Mutating a minibinder against an antibiotic biosynthesis monooxygenase

The target was an antibiotic biosynthesis monooxygenase from Alphaproteobacteria, or possibly one domain of it.

Target sequence: MIDRALFVRIEAKEGKEDEVEEFLRKALADVNEEEGTINWYAVKFGSRDFAIFDTFGSEKDRLAHLAGKVGRALIAHTPTLLHGIPKIEHAEVLASK

Starting binder sequence: NIEEKIEELFDAAEEILDSLLESVEETGEATLSETSIKALKKGKKKAKKNFKDPEDKLTVAKALLQFVAAAAGDEEKFENVIKKLQ

Predicted starting complex, target first:
Amino acid sequence: MIDRALFVRIEAKEGKEDEVEEFLRKALADVNEEEGTINWYAVKFGSRDFAIFDTFGSEKDRLAHLAGKVGRALIAHTPTLLHGIPKIEHAEVLASK
Amino acid sequence: NIEEKIEELFDAAEEILDSLLESVEETGEATLSETSIKALKKGKKKAKKNFKDPEDKLTVAKALLQFVAAAAGDEEKFENVIKKLQ
């Protein structure tokens, strides 16, 4: 059952909007290697606001994703690409199709 | 003082990671794999090496602690450390 999620909000630094978008587009290849990450959506709101919403079948898989390549890359790029730091929320999936 | 804040953030992240690794070695059960824990530790080391500007180090240290705390299910630890440093 797919019942765990993360919601991660990201704000790009002014002038870094395209670089954040490119980072997110390229991240898909690494996420595709994660068997435990079931759905993964990277979305853009306006010019500098982005979010990642992803789903998992277990707490173990959600935690493995947080420690995975994309999470580590996001940490490493935070000072150069992001305004502030990512905002991470754990969530429960109530319904999906 | 900024250097002290940076070191406190990195130390807090390392403390969580060391605790997770100790739990794996002691019980053989882990919510986060030894490989993942070691990758985050290596990420801490790289962050300290790669950023020379204290403000950049502070930012990456905060981001690291947030991810590590979230991965350990200990988000309260992150909030407490941030509050202390204000």
């Amino acid at each position: 059952m797919i019942d765990r999620a993360l919601f991660v909000r990201i704000e790009a630094k002014e002038g870094k909007e395209d670089e954040v978008e490119e980072f997110l587009r390229k991240a898909l290849a690494d996420v595709n290697e994660e068997e435990g990450t079931i759905n993964w959506y990277a979305v853009k709101f306006g010019s500098r606001d982005f979010a990642i919403f992803d789903t998992f079948g277990s707490e173990k898989d959600r935690l493995a994703h947080l420690a995975g390549k994309v999470g580590r890359a996001l940490i490493a790029h935070t000072p150069t690409l992001l305004h502030g730091i990512p905002k991470i929320e754990h969530a429960e999936v109530l319904a999906s199709k | 003082n900024i250097e002290e804040k940076i070191e406190e953030l990195f130390d807090a992240a390392e403390e969580i990671l060391d605790s997770l690794l100790e739990s794996v070695e002691e019980t053989g059960e882990a919510t986060l794999s030894e490989t993942s824990i070691k990758a985050l530790k290596k990420g801490k080391k790289k962050a300290k090496k790669n950023f020379k500007d204290p403000e950049d180090k502070l930012t990456v240290a905060k981001a690291l602690l947030q991810f590590v705390a979230a991965a350990a299910g200990d988000e309260e630890k992150f909030e407490n450390v941030i509050k202390k440093l204000q």

All structures and binding outcomes described here were predicted by computation, and none was measured in an experiment.

The first step paired Q66I with A71P in the binder's third helix. Gln66 had hydrogen-bonded to the backbone of target Pro86 and Ile88, while Ala71 grazed target Leu63 and Leu66. The predicted effect was strongly negative, and no reliable bound arrangement emerged. Isoleucine cannot make side-chain hydrogen bonds and proline disrupts helices, so either could have been responsible. The starting design remained the parent, the best design so far and the basis for further mutations.

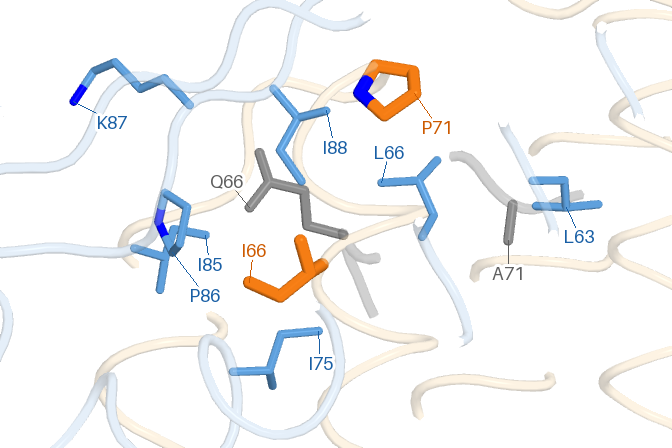
Q66I and A71P near target Leu66, Pro86 and Ile88, with old side chains in gray, new ones in orange and target residues in blue. These views use one predicted model apiece and draw its polar contacts as dashes; some don't hold up in repeat predictions, and the text doesn't count them.

Next, Q66N shortened the same glutamine, and A70Q replaced an alanine in faint contact with target Leu63, Leu66 and His90. The variant was predicted to bind far more weakly. Asn66 touched target Ile85 and kept only the Pro86 bond. Gln70 bonded to target Ile88 and His90, but binder Glu75 lost its hold on His90. The rearranged hydrogen bonds were apparently a poor substitute for the original ones.

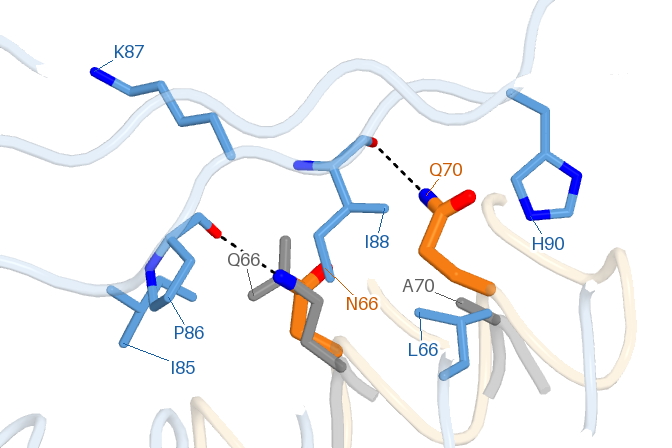
Q66N and A70Q beside target Ile85, Pro86, Ile88 and His90.

V60M and F67M altered two hydrophobic residues. Val60 had rested on target Ile75 and Pro79, and Phe67 lay among target Leu66, Gly71, Leu74, Ile75, Pro86 and Ile88. Predicted binding became much weaker. Met60 added target Ala76, but Met67 missed Leu74, Pro86 and Ile88, and binder Leu64 parted from target Ile75. A flexible chain probably filled this patch less well than the ring.

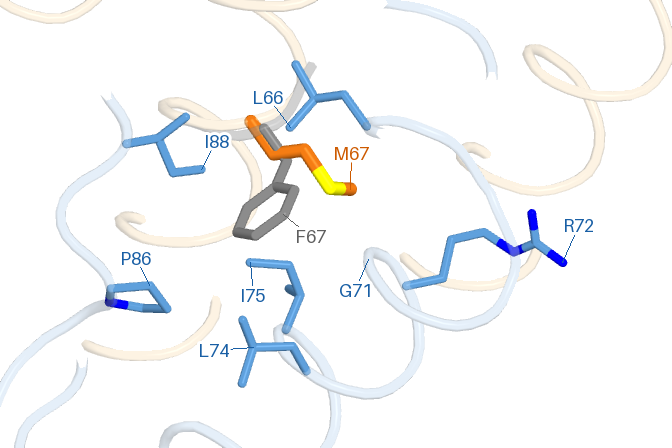
F67M among target Leu66, Gly71, Leu74, Ile75, Pro86 and Ile88.

The fourth step replaced that ring through F67V and added T31L, at a loop residue that just brushed target Lys60 and Leu63. The predicted effect was negative. Leu31 settled against target Glu59 and Leu63, but Val67 reached only Leu66 and Ile75, and binder Leu32 left target Ala67. The lost packing seems to have outweighed the gain.

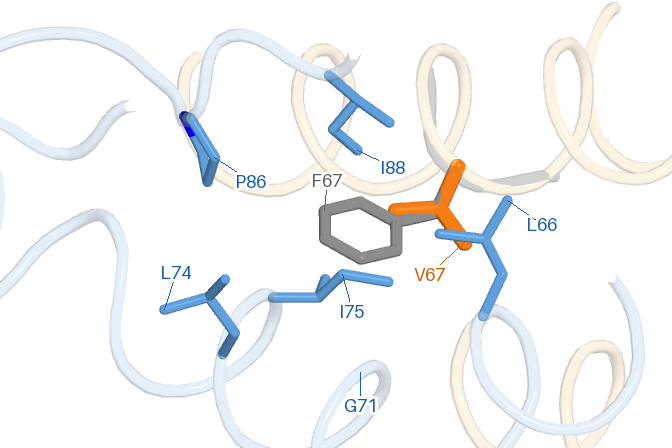
F67V with target Leu66, Ile75, Pro86 and Ile88.

Q66W and E75N changed both the glutamine bonded to the target backbone and the fourth-helix glutamate bonded to target His90. This pair was predicted to bind far more weakly than the parent, and the binder could not be placed with confidence. Tryptophan was plausibly too bulky to mimic glutamine, although the shorter Asn75 may have contributed.

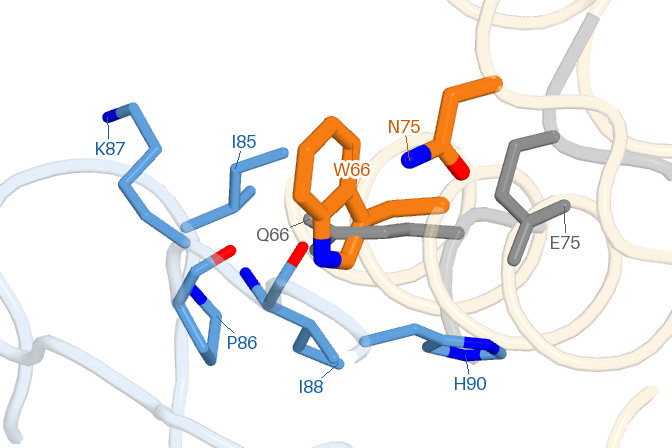
Q66W and E75N near target Pro86, Ile88 and His90.

F51L and D56Y involved a loop phenylalanine and a third-helix aspartate, both lying against target Pro79. A large negative effect was predicted. Tyr56 touched target Pro79 and Thr80, but Leu51 had no lasting contact, and binder Leu40, Val60 and Glu75 each lost some packing. Such scattered losses suggest that the binder had shifted on the target.

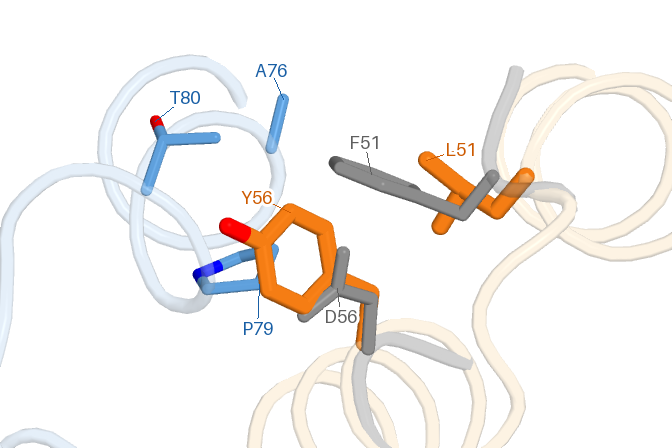
F51L and D56Y around target Ala76, Pro79 and Thr80.

The seventh step combined F67V with A71I, removing the broadly packed ring and enlarging the alanine one helical turn away, which had skimmed target Leu63 and Leu66. Predicted binding was essentially unchanged, and the parent was kept. Val67 touched only target Ile75, while Ile71 lay against target Leu66 and Ala67. The isoleucine may have made up for the missing ring.

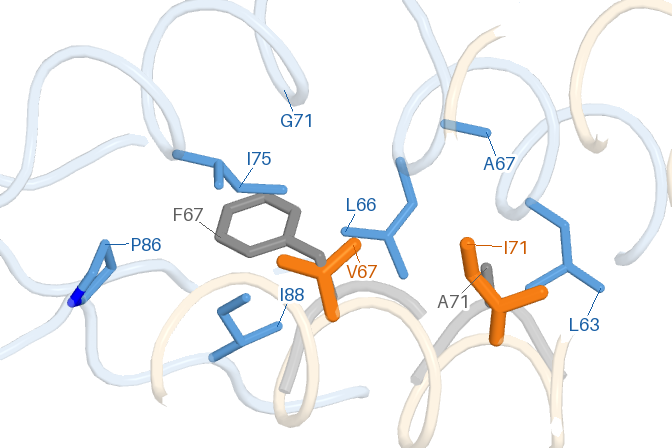
F67V and A71I beside target Leu63, Leu66, Ala67 and Ile75.

A63Q came with F78M. Binder Ala63 had nestled among target Ile75, Thr78 and Ile85, whereas binder Phe78 scarcely reached Ile85. The predicted effect was strongly negative, with no dependable model of the complex. A snug, largely nonpolar site probably had little room for glutamine, though the two mutations were not tested apart.

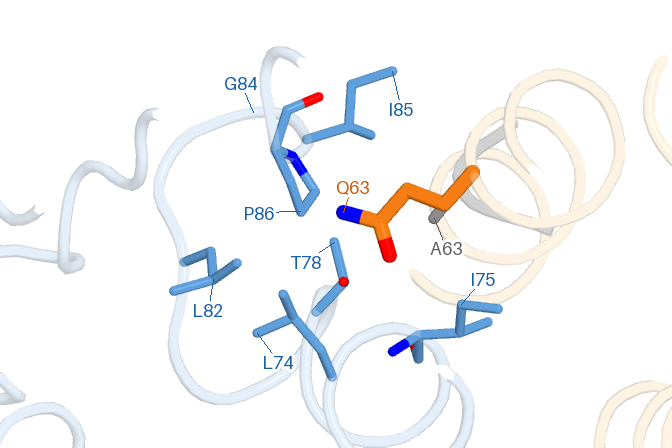
A63Q, overlaid on the parent's pose, among target Ile75, Thr78 and Ile85.

L40R and F67W followed. Leu40, in the second helix, had leaned on target Ala67 and Arg72, and Phe67 occupied the patch around target Ile75. Far weaker binding was predicted, and the placement of the binder was uncertain. Repulsion between the new arginine and target Arg72 is one possible cause, and crowding by the larger ring is another.

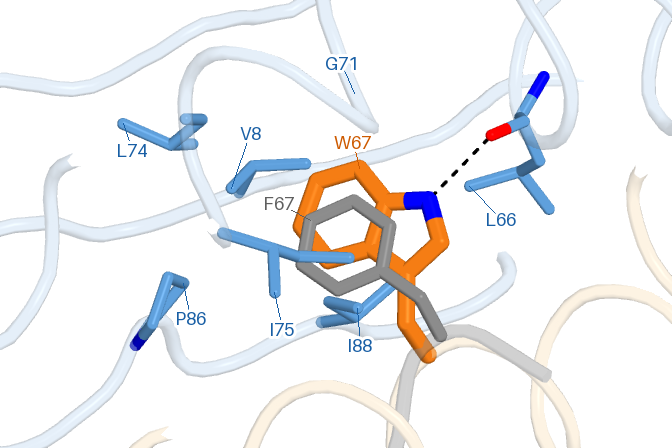
F67W with target Val8, Leu66, Leu74, Ile75 and Ile88.

The tenth step, V60A with F67V, trimmed two side chains that had both pressed on target Ile75. The variant was predicted to bind much more weakly. Ala60 hardly reached target Ile75 and Pro79, Val67 retained only Leu66 and Ile75, and binder Gln66 lost its bond to target Ile88. Removing bulk at both sites likely left the helix poorly supported.

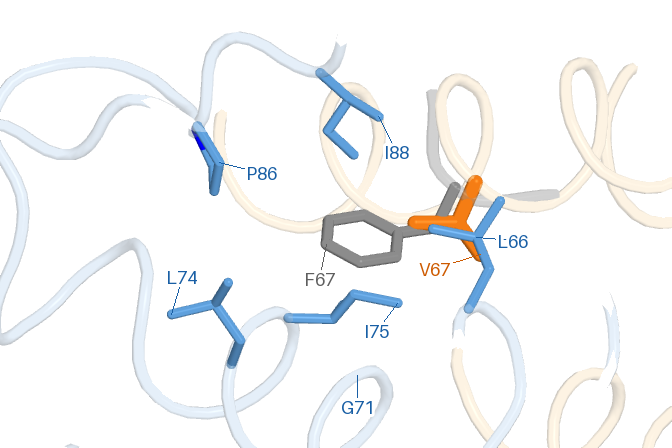
F67V near target Leu66, Gly71, Leu74 and Ile75.

S36D, at a second-helix serine in marginal contact with target Ala67, was then paired with F67V in the hydrophobic patch. Here the predicted effect was negative. Asp36 formed a salt bridge with target Arg72, but Val67 again met only target Leu66 and Ile75, and the bond from Gln66 to target Ile88 disappeared. The charge pair apparently could not repay those losses.

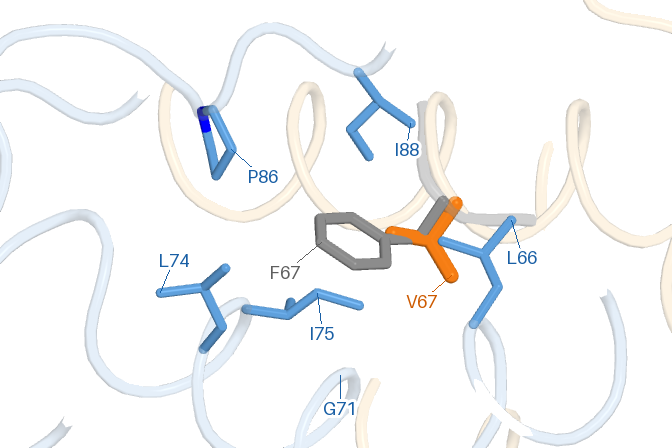
F67V facing target Leu66, Ile75 and Ile88.

F67M and F78Y exchanged two binder phenylalanines, one in the patch around target Ile75 and one at the fringe of target Ile85. The result was predicted to bind more weakly. Tyr78 remained peripheral, while Met67 lacked the ring's contacts with target Leu74, Pro86 and Ile88. The resemblance to the third step points to methionine as the likelier cause.

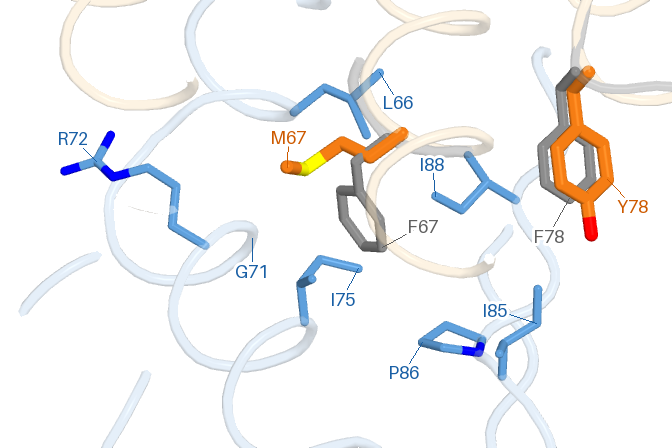
F67M and F78Y with target Leu66, Gly71, Ile75 and Ile85.

F67Y and A71S each added a hydroxyl to a residue near target Leu66, which Phe67 had contacted firmly and Ala71 lightly. The predicted effect was large and negative, and no trustworthy binding geometry was found. Burying polar groups against this nonpolar surface may have cost them their hydrogen bonds to water without offering replacements.

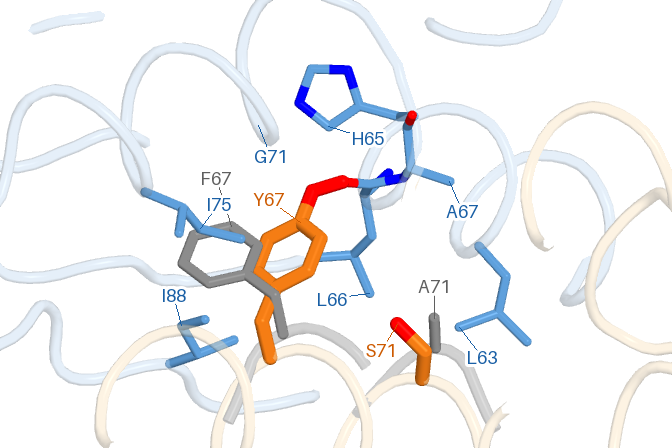
F67Y and A71S near target Leu63, Leu66, Ala67 and Ile75.

The fourteenth step brought T31L and A71I together. Thr31 had only grazed target Lys60 and Leu63, as Ala71 had Leu63 and Leu66. This variant was predicted to bind more tightly and became the parent. Leu31 now rested on target Lys60 and Leu63, Ile71 on Leu66 and Ala67, and Gln66 gained packing against target Ile85. Larger hydrophobic side chains probably closed gaps, this time with Phe67 intact, but their separate shares are unknown.

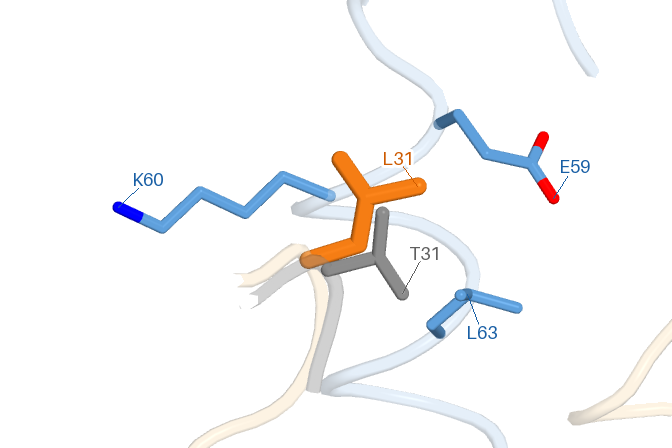
T31L beside target Glu59, Lys60 and Leu63.

On this parent, F51E and A70S replaced the phenylalanine against target Pro79 and an alanine loosely adjoining target Leu66, Ile88 and His90. Predicted binding weakened sharply. Ser70 touched target Ile88 and hydrogen-bonded to His90, but Glu51 made only glancing contact with Ala76 and Pro79. As with F51L, losing an aromatic ring against proline is a plausible explanation.

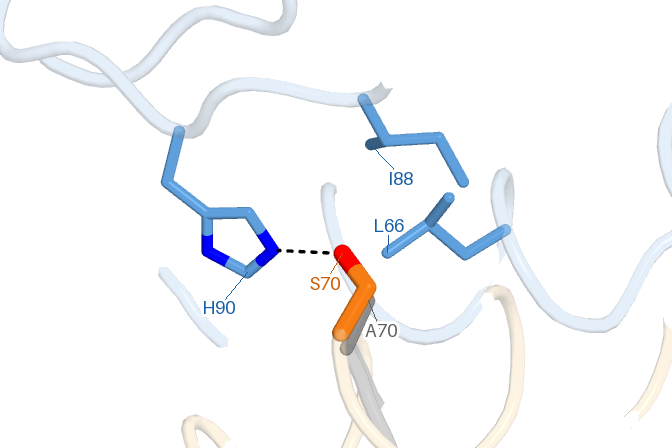
A70S with target Leu66, Ile88 and His90.

K62Y and E75S changed a third-helix lysine lying along target Ile85 and the glutamate bonded to target His90. The predicted effect was strongly negative. Tyr62 still met Ile85, but binder Phe78 no longer did, and Ser75 had no stable partner on the target. The lost His90 bond may have mattered, as may crowding around Ile85.

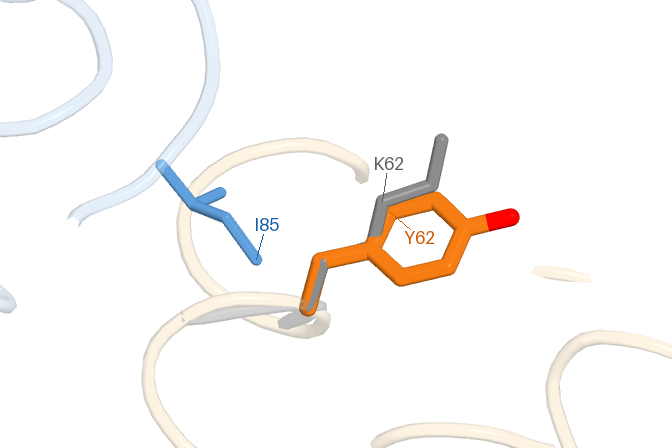
K62Y next to target Ile85.

G43L and D56H came next. Gly43, in the second helix, had made no consistent target contact, and Asp56 lay against target Pro79. The predicted effect was positive, and both mutations were carried into the new parent. Leu43 reached target Arg72 and Ile75, and His56 kept the Pro79 contact, although Phe67 lost target Leu74. Leucine plausibly filled a gap and steadied its helix, but a contribution from histidine cannot be excluded.

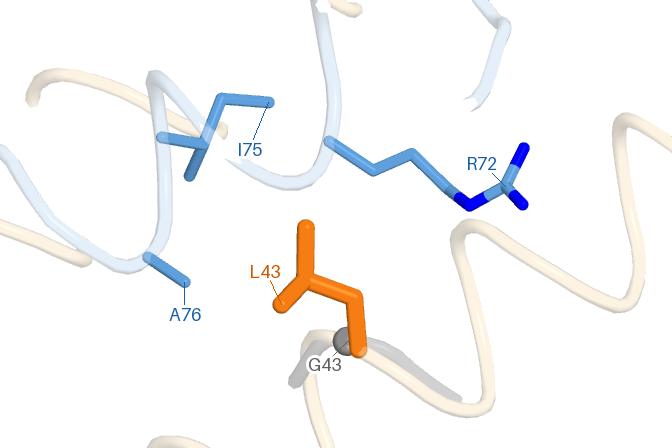
G43L beside target Arg72, Ile75 and Ala76.

The eighteenth step joined K44S, at a lysine without lasting target contact, to F67V, at the ring now touching target Leu66, Gly71, Ile75, Pro86 and Ile88. The predicted effect was about neutral, so the parent stood. Ser44 stayed off the interface and Val67 touched only Ile75. As in the seventh step, valine was tolerated alongside Ile71, suggesting that this neighbor made the ring less necessary.

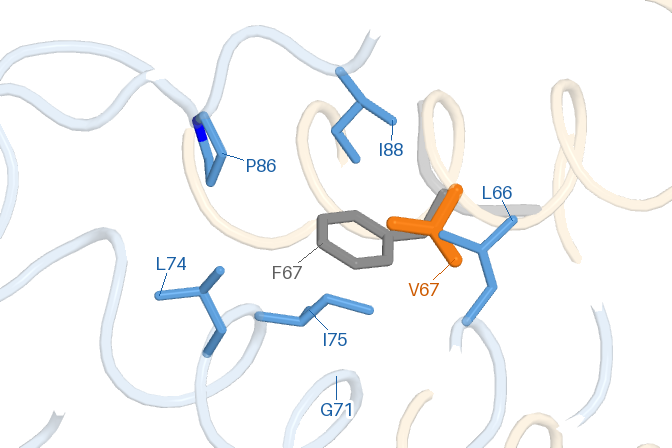
F67V among target Leu66, Gly71, Ile75, Pro86 and Ile88.

D74E and K84M altered a loop aspartate and a fourth-helix lysine, neither in regular contact with the target. Predicted binding stayed about the same, and neither mutation was retained. The new side chains also remained outside the interface, which probably explains the indifference.

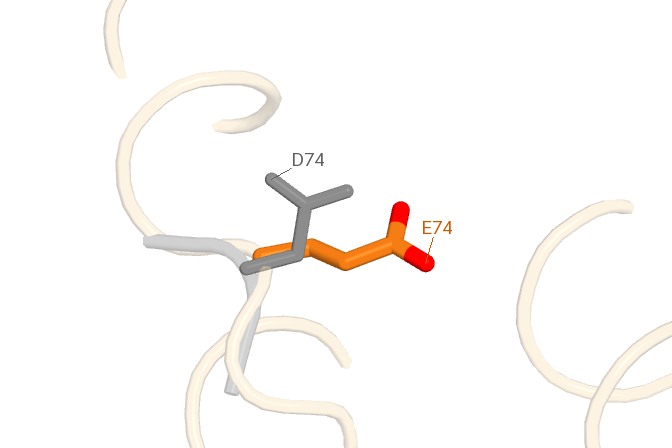
D74E, with no target residue near enough to be drawn.

The best design overall came from the seventeenth step and carried T31L, G43L, D56H and A71I. It was predicted to bind far more tightly than the starting design, with a confidently modelled interface.

Final binder sequence: NIEEKIEELFDAAEEILDSLLESVEETGEALLSETSIKALKKLKKKAKKNFKDPEHKLTVAKALLQFVAAIAGDEEKFENVIKKLQ

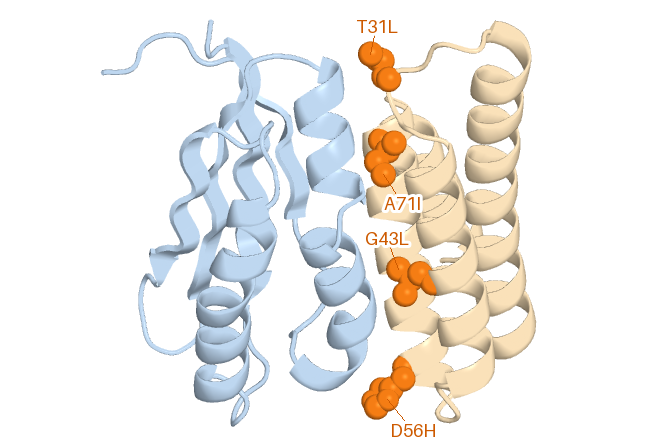
The whole final complex, with the target in pale blue, the binder in pale orange and side chains changed from the start as orange spheres.

For this target, the predictions favor a largely hydrophobic face built on the binder's third helix. Binder Val60, a small Ala63, Leu64 and Phe67 surround target Ile75, while aromatic Phe51 and His56 meet target Pro79. Larger aliphatic side chains are favored at the edges: Leu31 against target Leu63, Leu43 against Arg72 and Ile75, and Ile71 against Leu66 and Ala67. The preferred polar contacts join binder Gln66 to the target backbone at Pro86, and binder Glu75 and the backbone of Ala70 to target His90.

Because mutations came in pairs, individual preferences remain inferences. The predictions argue against replacing binder Phe51, Gln66 or Glu75, enlarging Ala63 or Ala70, charging position 40, or putting proline or serine at 71. At binder position 67 they favor phenylalanine, with valine tolerated only when Ile71 was present. Variants that gained a hydrogen bond or salt bridge while giving up existing contacts were predicted to bind more weakly, whereas both predicted gains added nonpolar packing around a largely preserved core.